The target is dynein light chain from Schistosoma.

Target sequence: MENSKEKMEKMEHYAVEVTLEAMDQCTSHDSIADYIEKIFNTTYSGSWHCKVGKSFGSFDSYDSEYFFHYYIGNLAVFLYKSKQSTSLI

Starting minibinder sequence: SSEAEKIERVIEKIKRTMEKVAKNLAGEDVEDFDEEEKEEHYNAGVGMAQHIVHMAERRNDVELPDDVIEELKEQAGEAAVDNGVRPIIIR

Predicted structure:
């Protein structure tokens, strides 16, 4: 079994590849973020969120285990899993 | 020839992807770059092309000839200088 570091590195590499694919399919930062978010919600468990832009404010209270931050050119990408994975009925 | 047609389609797909990605990453003031900045942008374009080629080869189960890959990288490097593309930070 892969250690936790290797698993996270593979997820981050996949996230970068999905981002490049999103840039191929989409032209706006919001649509790129939506594309990445959809793929991660489909591929992995939990509730995933994505933000894309050239500058941001701070990010709060997220699951620290599943938080990715990377740049492609001057474009910053934040991809993270929500801490509030709850059953709301 | 069927394999040659497949390789040609993959090359064209790579070129379209590189063009779309570069448009999403395009910077400003490309004509004002000094030589060090131009080299940084060129290397960023080469790195971007390397990732796009790897993605396309894996997805289509092909290996492109080395001379084709190098030509694509050169094209991406030159385009990145023209469009001000910055480095990709990848692990």

Nothing here comes from experiment: both the structures and the effects on binding are computational predictions.

How is binding expected to change when the binder takes the substitutions V21E, I89E and I90T? Its Val21 lies in the first helix and Ile89 and Ile90 in the strand, but the starting design has no reliable docking position from which to read contacts.

Reduced binding is predicted. This variant cannot be placed reliably either, so contacts do not explain the cost of making these hydrophobic positions polar.

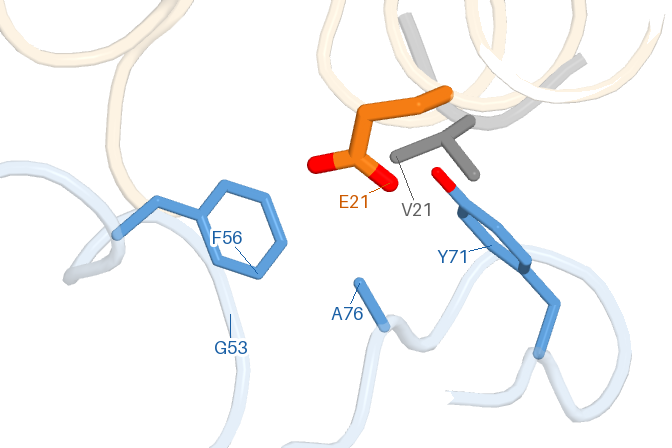
V21E with target Gly53, Phe56, Tyr71 and Ala76 in blue, the old side chain in gray overlaid on the pose of the new one in orange. The close-ups each come from a single predicted structure, whose polar contacts are dashed; a bond that most other predictions lack is treated as absent in the text.

What is the verdict on N24D, A26L and R59G? These replace binder Asn24 in the first helix, Ala26 in the following loop and Arg59 in the second helix, none with a known partner.

Detrimental, by prediction. The variant is more negative and has a bulkier loop, but its docking remains uncertain.

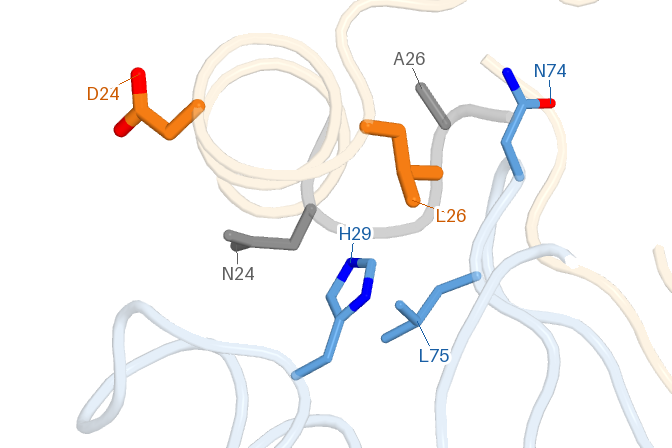
N24D and A26L, shown with target His29, Asn74 and Leu75.

Would you label K20R, L25A and M55Y a gain, a loss or neutral? Binder Lys20 and Leu25 belong to the first helix and Met55 to the second, all without assignable contacts.

A computed loss. The substitutions keep a positive charge, trim one hydrophobic side chain and make another aromatic, and no dependable structure shows which matters.

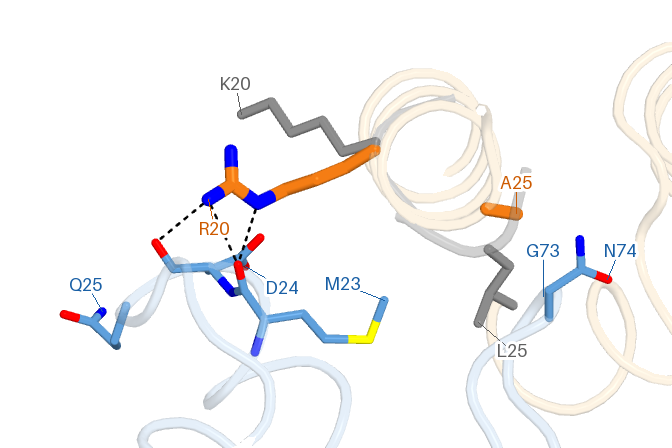
K20R and L25A, shown with target Met23, Asp24, Gly73 and Asn74.

Is a variant with V21K, N24Y and R86L expected to keep, gain or lose binding? The partners of binder Val21, Asn24 and Arg86, the last in the loop before the strand, are unknown.

It is predicted to lose binding. A positive charge leaves the loop and another joins the first helix alongside an aromatic ring, yet no convincing complex emerges.

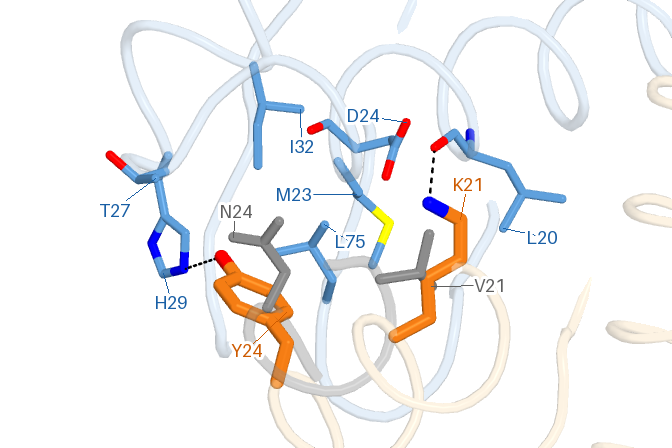
N24Y and V21K, shown with target Leu20, Met23, Asp24 and Ile32.

A quick check on K20P, R59S and R91E: gain, loss or wash? Binder Lys20, Arg59 and the terminal Arg91 are all basic, with no established contacts.

A predicted loss. Proline may disturb the first helix, and shedding positive charge may also hurt, but the placement is too uncertain to tell.

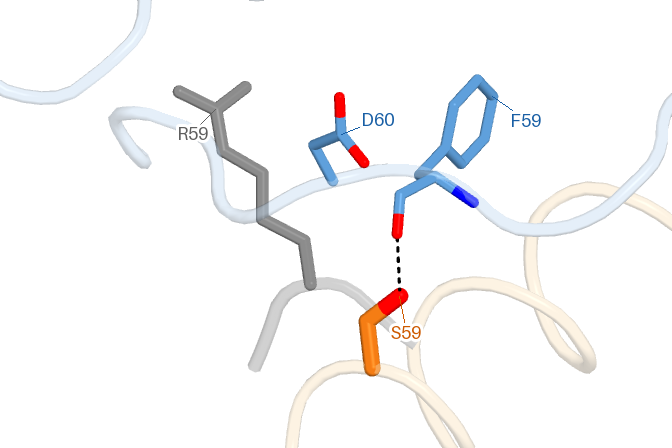
R59S, shown with target Phe59 and Asp60.

What do L25Q, I88K and I90L mean for binding? Binder Leu25 in the first helix and Ile88 and Ile90 in the strand are hydrophobic residues whose partners are undetermined.

Modelled binding is reduced. Glutamine and lysine may remove useful nonpolar surface, though again there is no trustworthy interface to inspect.

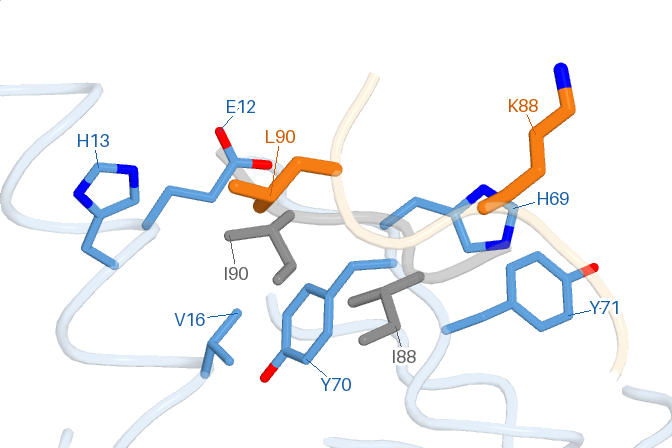
I90L and I88K, shown with target Glu12, Val16, His69 and Tyr71.

How would you judge R58K, P87S and I90M? Binder Arg58 is in the second helix, Pro87 just before the strand and Ile90 within it, with their contacts unresolved.

Neutral, by prediction, and still without reliable docking. Lysine preserves the charge and methionine the hydrophobic character, which may limit the effect. The starting design remains the current lead.

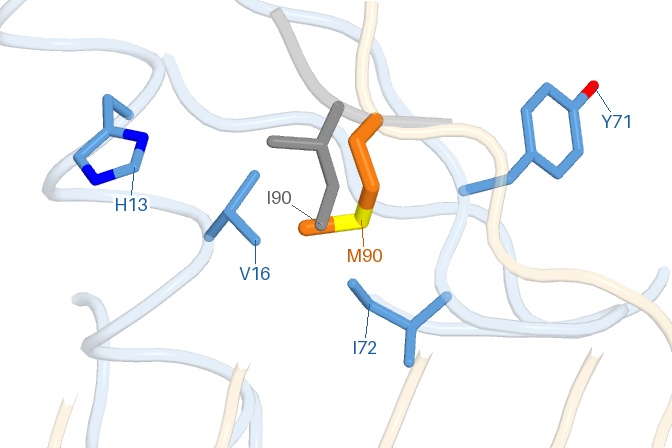
I90M, shown with target His13, Val16, Tyr71 and Ile72.

Do N24I, M55Y and D82A count as a gain, a loss or neutral? They replace binder Asn24, Met55 and Asp82, one in each helix and none with a defined partner.

A computed loss. The variant trades polar side chains for nonpolar ones and adds a ring, but its uncertain position leaves the cause open.

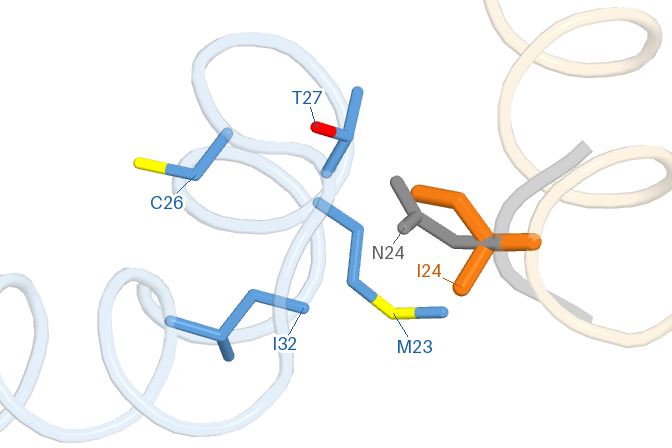
N24I, shown with target Met23, Cys26, Thr27 and Ile32.

Would you expect K20R, L25A and R86G to keep, gain or lose binding? No contacts can be assigned to the binder's helical Lys20 and Leu25 or its loop residue Arg86.

A large gain is predicted, and this variant becomes the current lead. It docks in a defined way: binder Arg20 rests against target Asp24 and hydrogen-bonds to its backbone, while the backbones of binder Ala25 and Gly86 hydrogen-bond to target Asn74. The smaller residues may let the main chain approach that target loop. K20R and L25A fared poorly alongside M55Y, so the combination seems to matter, and no substitution earns the credit alone.

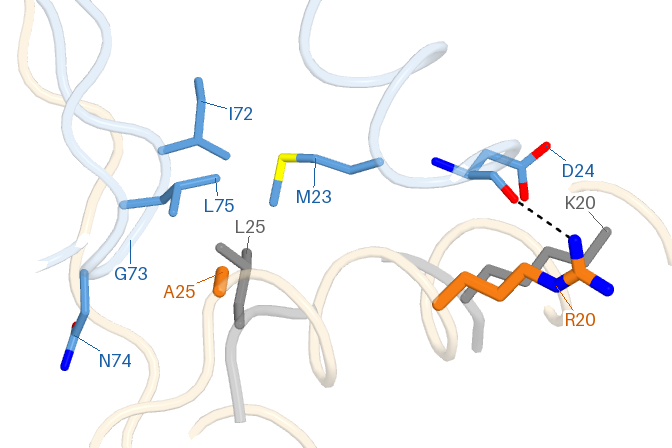
L25A and K20R, shown with target Met23, Asp24, Gly73 and Asn74.

Gain, loss or wash for R16Y, M55Y and G84Q? Binder Arg16 in the first helix grazes target Asp24, binder Met55 lies against target Glu17 and Leu20, and the binder's loop residue Gly84 brushes target Asn74.

A large predicted loss, with the docking no longer dependable. Removing a positive charge near an aspartate, or restricting a flexible glycine position, could contribute, but neither effect is isolated.

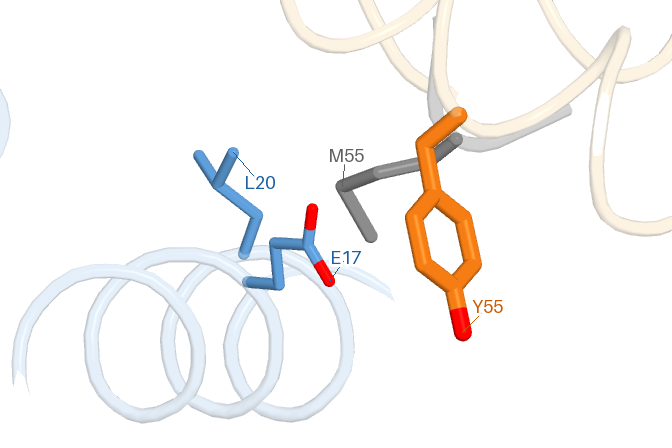
M55Y overlaid on the earlier design's pose, with target Glu17 and Leu20.

How would you summarise the effect of R20Q, V21L and I90D? Binder Arg20 holds target Asp24, binder Val21 nestles against target Leu20 and Met23, and binder Ile90 meets target Glu12 and Val16.

Predicted binding is greatly reduced, and no new contacts can be trusted. Aspartate would put a negative charge beside a glutamate and a hydrophobic valine, a plausible penalty. The shorter reach of glutamine and the extra bulk of leucine may add to it.

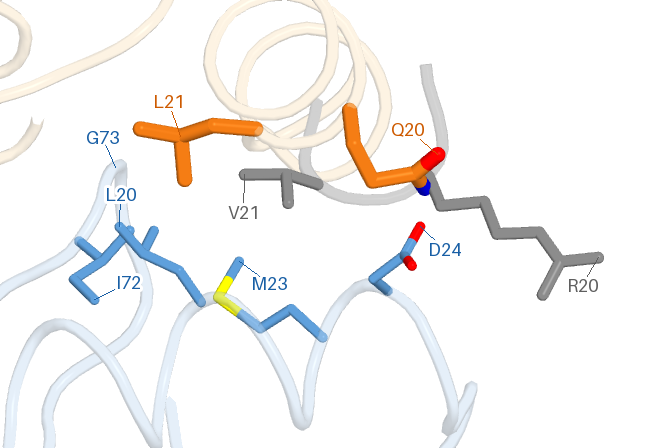
V21L and R20Q, shown with target Leu20, Met23 and Asp24.

What is the verdict on N24W, A25N and I89Y? Binder Asn24 hydrogen-bonds to the backbones of target Met23 and Cys26 and touches target Met23 and Ile32. Binder Ala25 and Ile89 pair through their backbones with target Asn74 and Tyr71, respectively, and the isoleucine also leans on that tyrosine.

Strongly detrimental, by prediction. The variant has no settled position on the target. Every replacement is larger, so crowding at closely fitted sites is a reasonable guess.

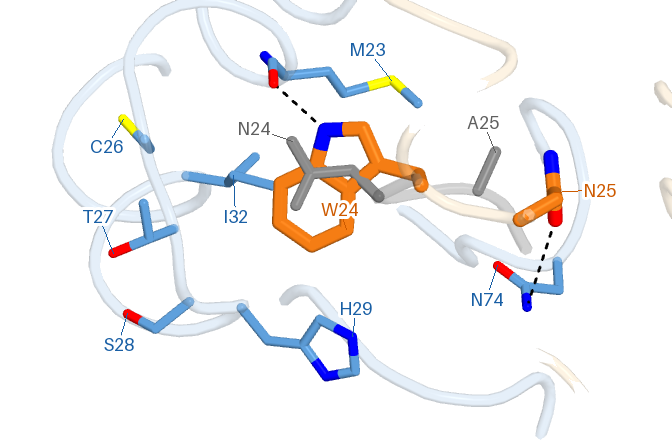
N24W and A25N, shown with target Met23, Cys26, Ile32 and Asn74.

Should R20N, A25N and I88V be classed as a gain, a loss or neutral? Binder Arg20 and Ala25 bond to target Asp24 and Asn74, respectively, while binder Ile88 sits against target Val16 and Ile72.

A large computed loss, and the docking becomes unreliable. Asparagine may be too short at position 20 or awkward at position 25, and valine may underfill a hydrophobic patch. Both variants containing A25N fare badly, which casts suspicion on it without proving it responsible.

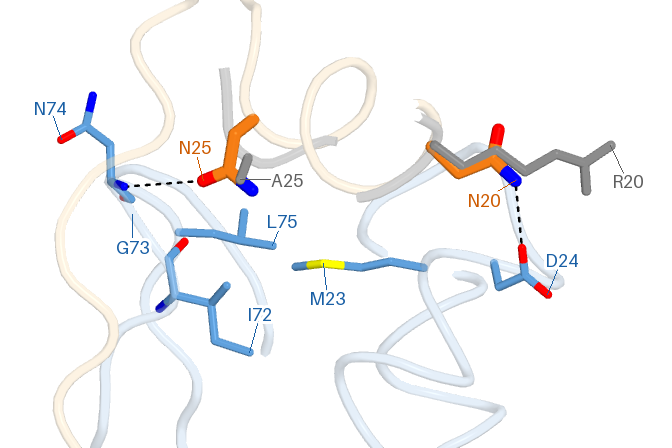
A25N and R20N, shown with target Asp24, Ile72, Gly73 and Asn74.

Is binding likely to be kept, gained or lost with G84P, I89L and R91K? Binder Gly84 skims target Asn74, and binder Ile89 pairs with target Tyr71. Binder Arg91 shares a backbone hydrogen bond with target His69 and lies against both that histidine and target Tyr71.

The variant is expected to lose binding, though it still docks. Binder Pro84 makes no lasting contact, and the backbone of binder Leu89 bonds to target Ile72 and Gly73 instead. Binder Lys91 retains only the packing against target Tyr71. The altered strand pairing may explain the decline.

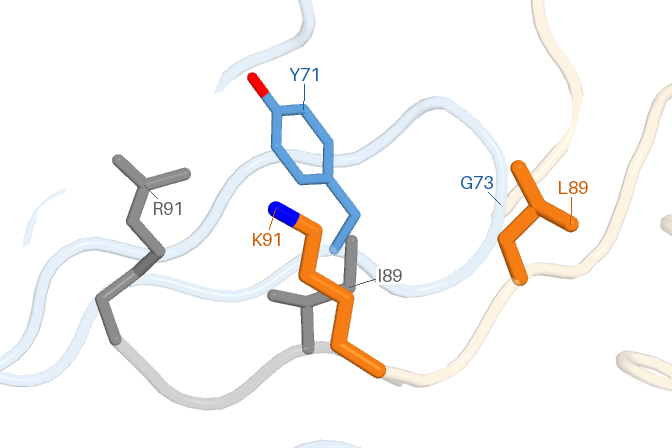
R91K and I89L, shown with target Tyr71 and Gly73.

A quick check on N24I, V30E and R59L: gain, loss or wash? Binder Asn24 bonds to the backbones of target Met23 and Cys26, the binder's loop residue Val30 has no regular partner, and binder Arg59 forms a salt bridge with target Glu21.

A large predicted loss. Binder Ile24 keeps the packing against target Met23 and Ile32 without the hydrogen bonds, and binder Glu30 finds no steady partner. Binder Leu59 hardly reaches target Glu21, while binder Ile88 loses touch with target Val16. The missing salt bridge is a plausible cause, although the other substitutions may share the blame.

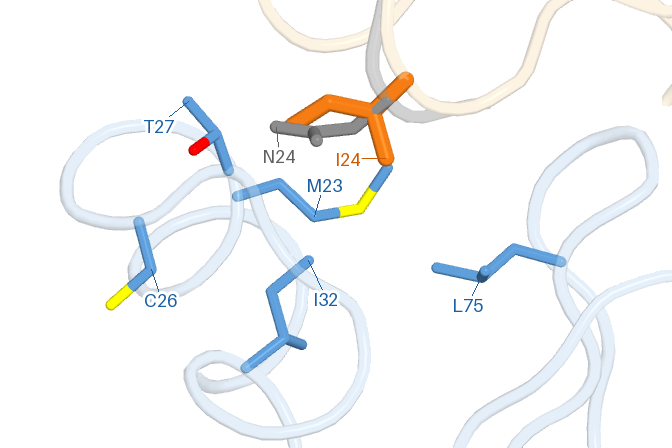
N24I, shown with target Met23, Cys26, Ile32 and Leu75.

What is the binding consequence of N24I, H51Y and M55Y? Binder Asn24 contacts target Met23, Cys26 and Ile32. In the binder's second helix, His51 touches target Leu20, and Met55 rests on target Glu17 and Leu20.

Greatly enhanced binding is predicted, making this variant the current lead. Binder Tyr51 hydrogen-bonds to target His13 and spreads across target His13, Val16, Glu17 and Leu20. Binder Tyr55 lies against target Glu17 and Glu21, and binder Ile24 against target Met23 and Ile32.

Elsewhere, binder Lys13 gains a salt bridge to target Glu21, binder Ile52 meets target Leu20, and binder His54 hydrogen-bonds to target Glu17. The backbone bonds from binder Ala25 and Ala26 to target Asn74 and Lys54 disappear, as does the contact of binder Ile90 with target Val16.

Broader coverage of the target helix probably outweighs those losses. H51Y is a tempting explanation, since N24I and M55Y also occur in poorer variants, but it is never tested alone.

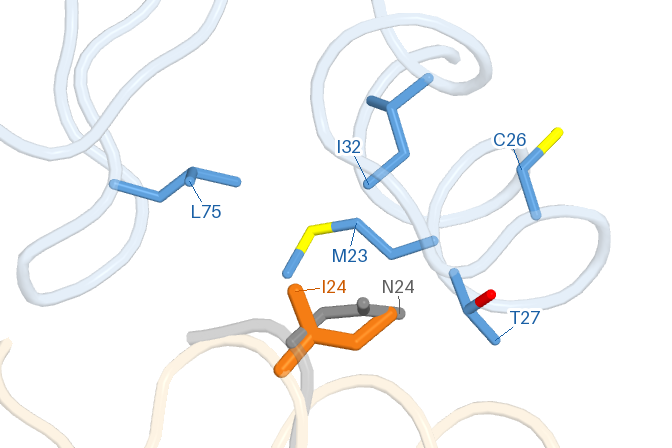
N24I, shown with target Met23, Cys26, Thr27 and Ile32.

How would you judge E12A, H54S and V62I? Binder His54 hydrogen-bonds to target Glu17, whereas the binder's Glu12, in the first helix, and Val62, in a loop, make no consistent target contact.

Neutral, by prediction, so the current lead stays. Binder Ala12 and Ile62 remain unengaged, binder Ser54 only grazes target Glu17, and binder Tyr51 no longer packs against that glutamate. These contacts appear dispensable, unless the other substitutions compensate.

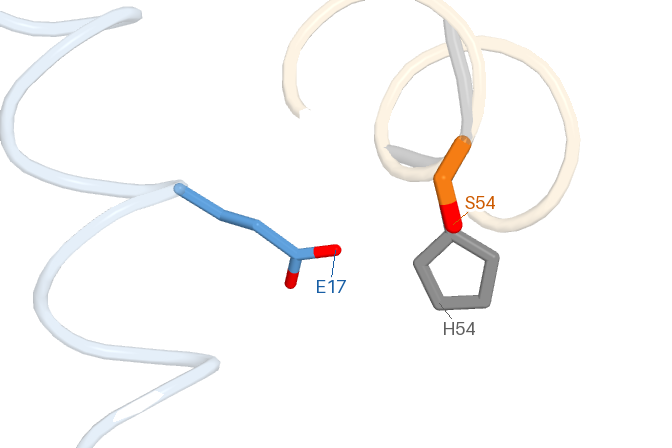
H54S, shown with target Glu17.

The best design overall carries K20R, L25A and R86G together with N24I, H51Y and M55Y. It is predicted to bind far better than the starting design, through a confidently modelled interface.

Final minibinder sequence: SSEAEKIERVIEKIKRTMERVAKIAAGEDVEDFDEEEKEEHYNAGVGMAQYIVHYAERRNDVELPDDVIEELKEQAGEAAVDNGVGPIIIR

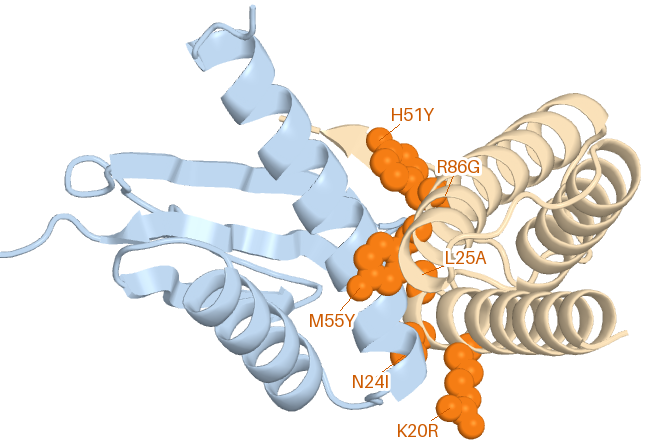
The final complex, with the target in pale blue, the binder in pale orange and the side chains that differ from the start as orange spheres.

The predictions favor a binder that covers the target's hydrophobic patch and meets the acidic edge with positive charge. In the binder, Val21, Ile24, Met48, Ile52 and Ile88 supply nonpolar surface for target Val16, Leu20, Met23, Ile32 and Ile72. Tyrosines at binder positions 51 and 55, favored in combination with isoleucine at 24, lay broad rings along the target helix. Long basic side chains suit the edge: binder Lys13, Arg16 and Arg20 form salt bridges with target Asp24, binder Lys13 and Arg59 with target Glu21, and binder Arg58 with target Glu17.

They also favor preserving the binder's terminal segment, where Pro87, Ile89 and Arg91 pair through their backbones with target Gly73, Tyr71 and His69, and keeping small residues at binder positions 25 and 86. Binder positions 12, 54 and 62 appear more tolerant. Because the substitutions come in groups, the warnings are inferences: the predictions argue against removing basic residues facing the target's acids, crowding binder positions 24 and 25, and placing charged or bulky aromatic side chains in the binder's strand.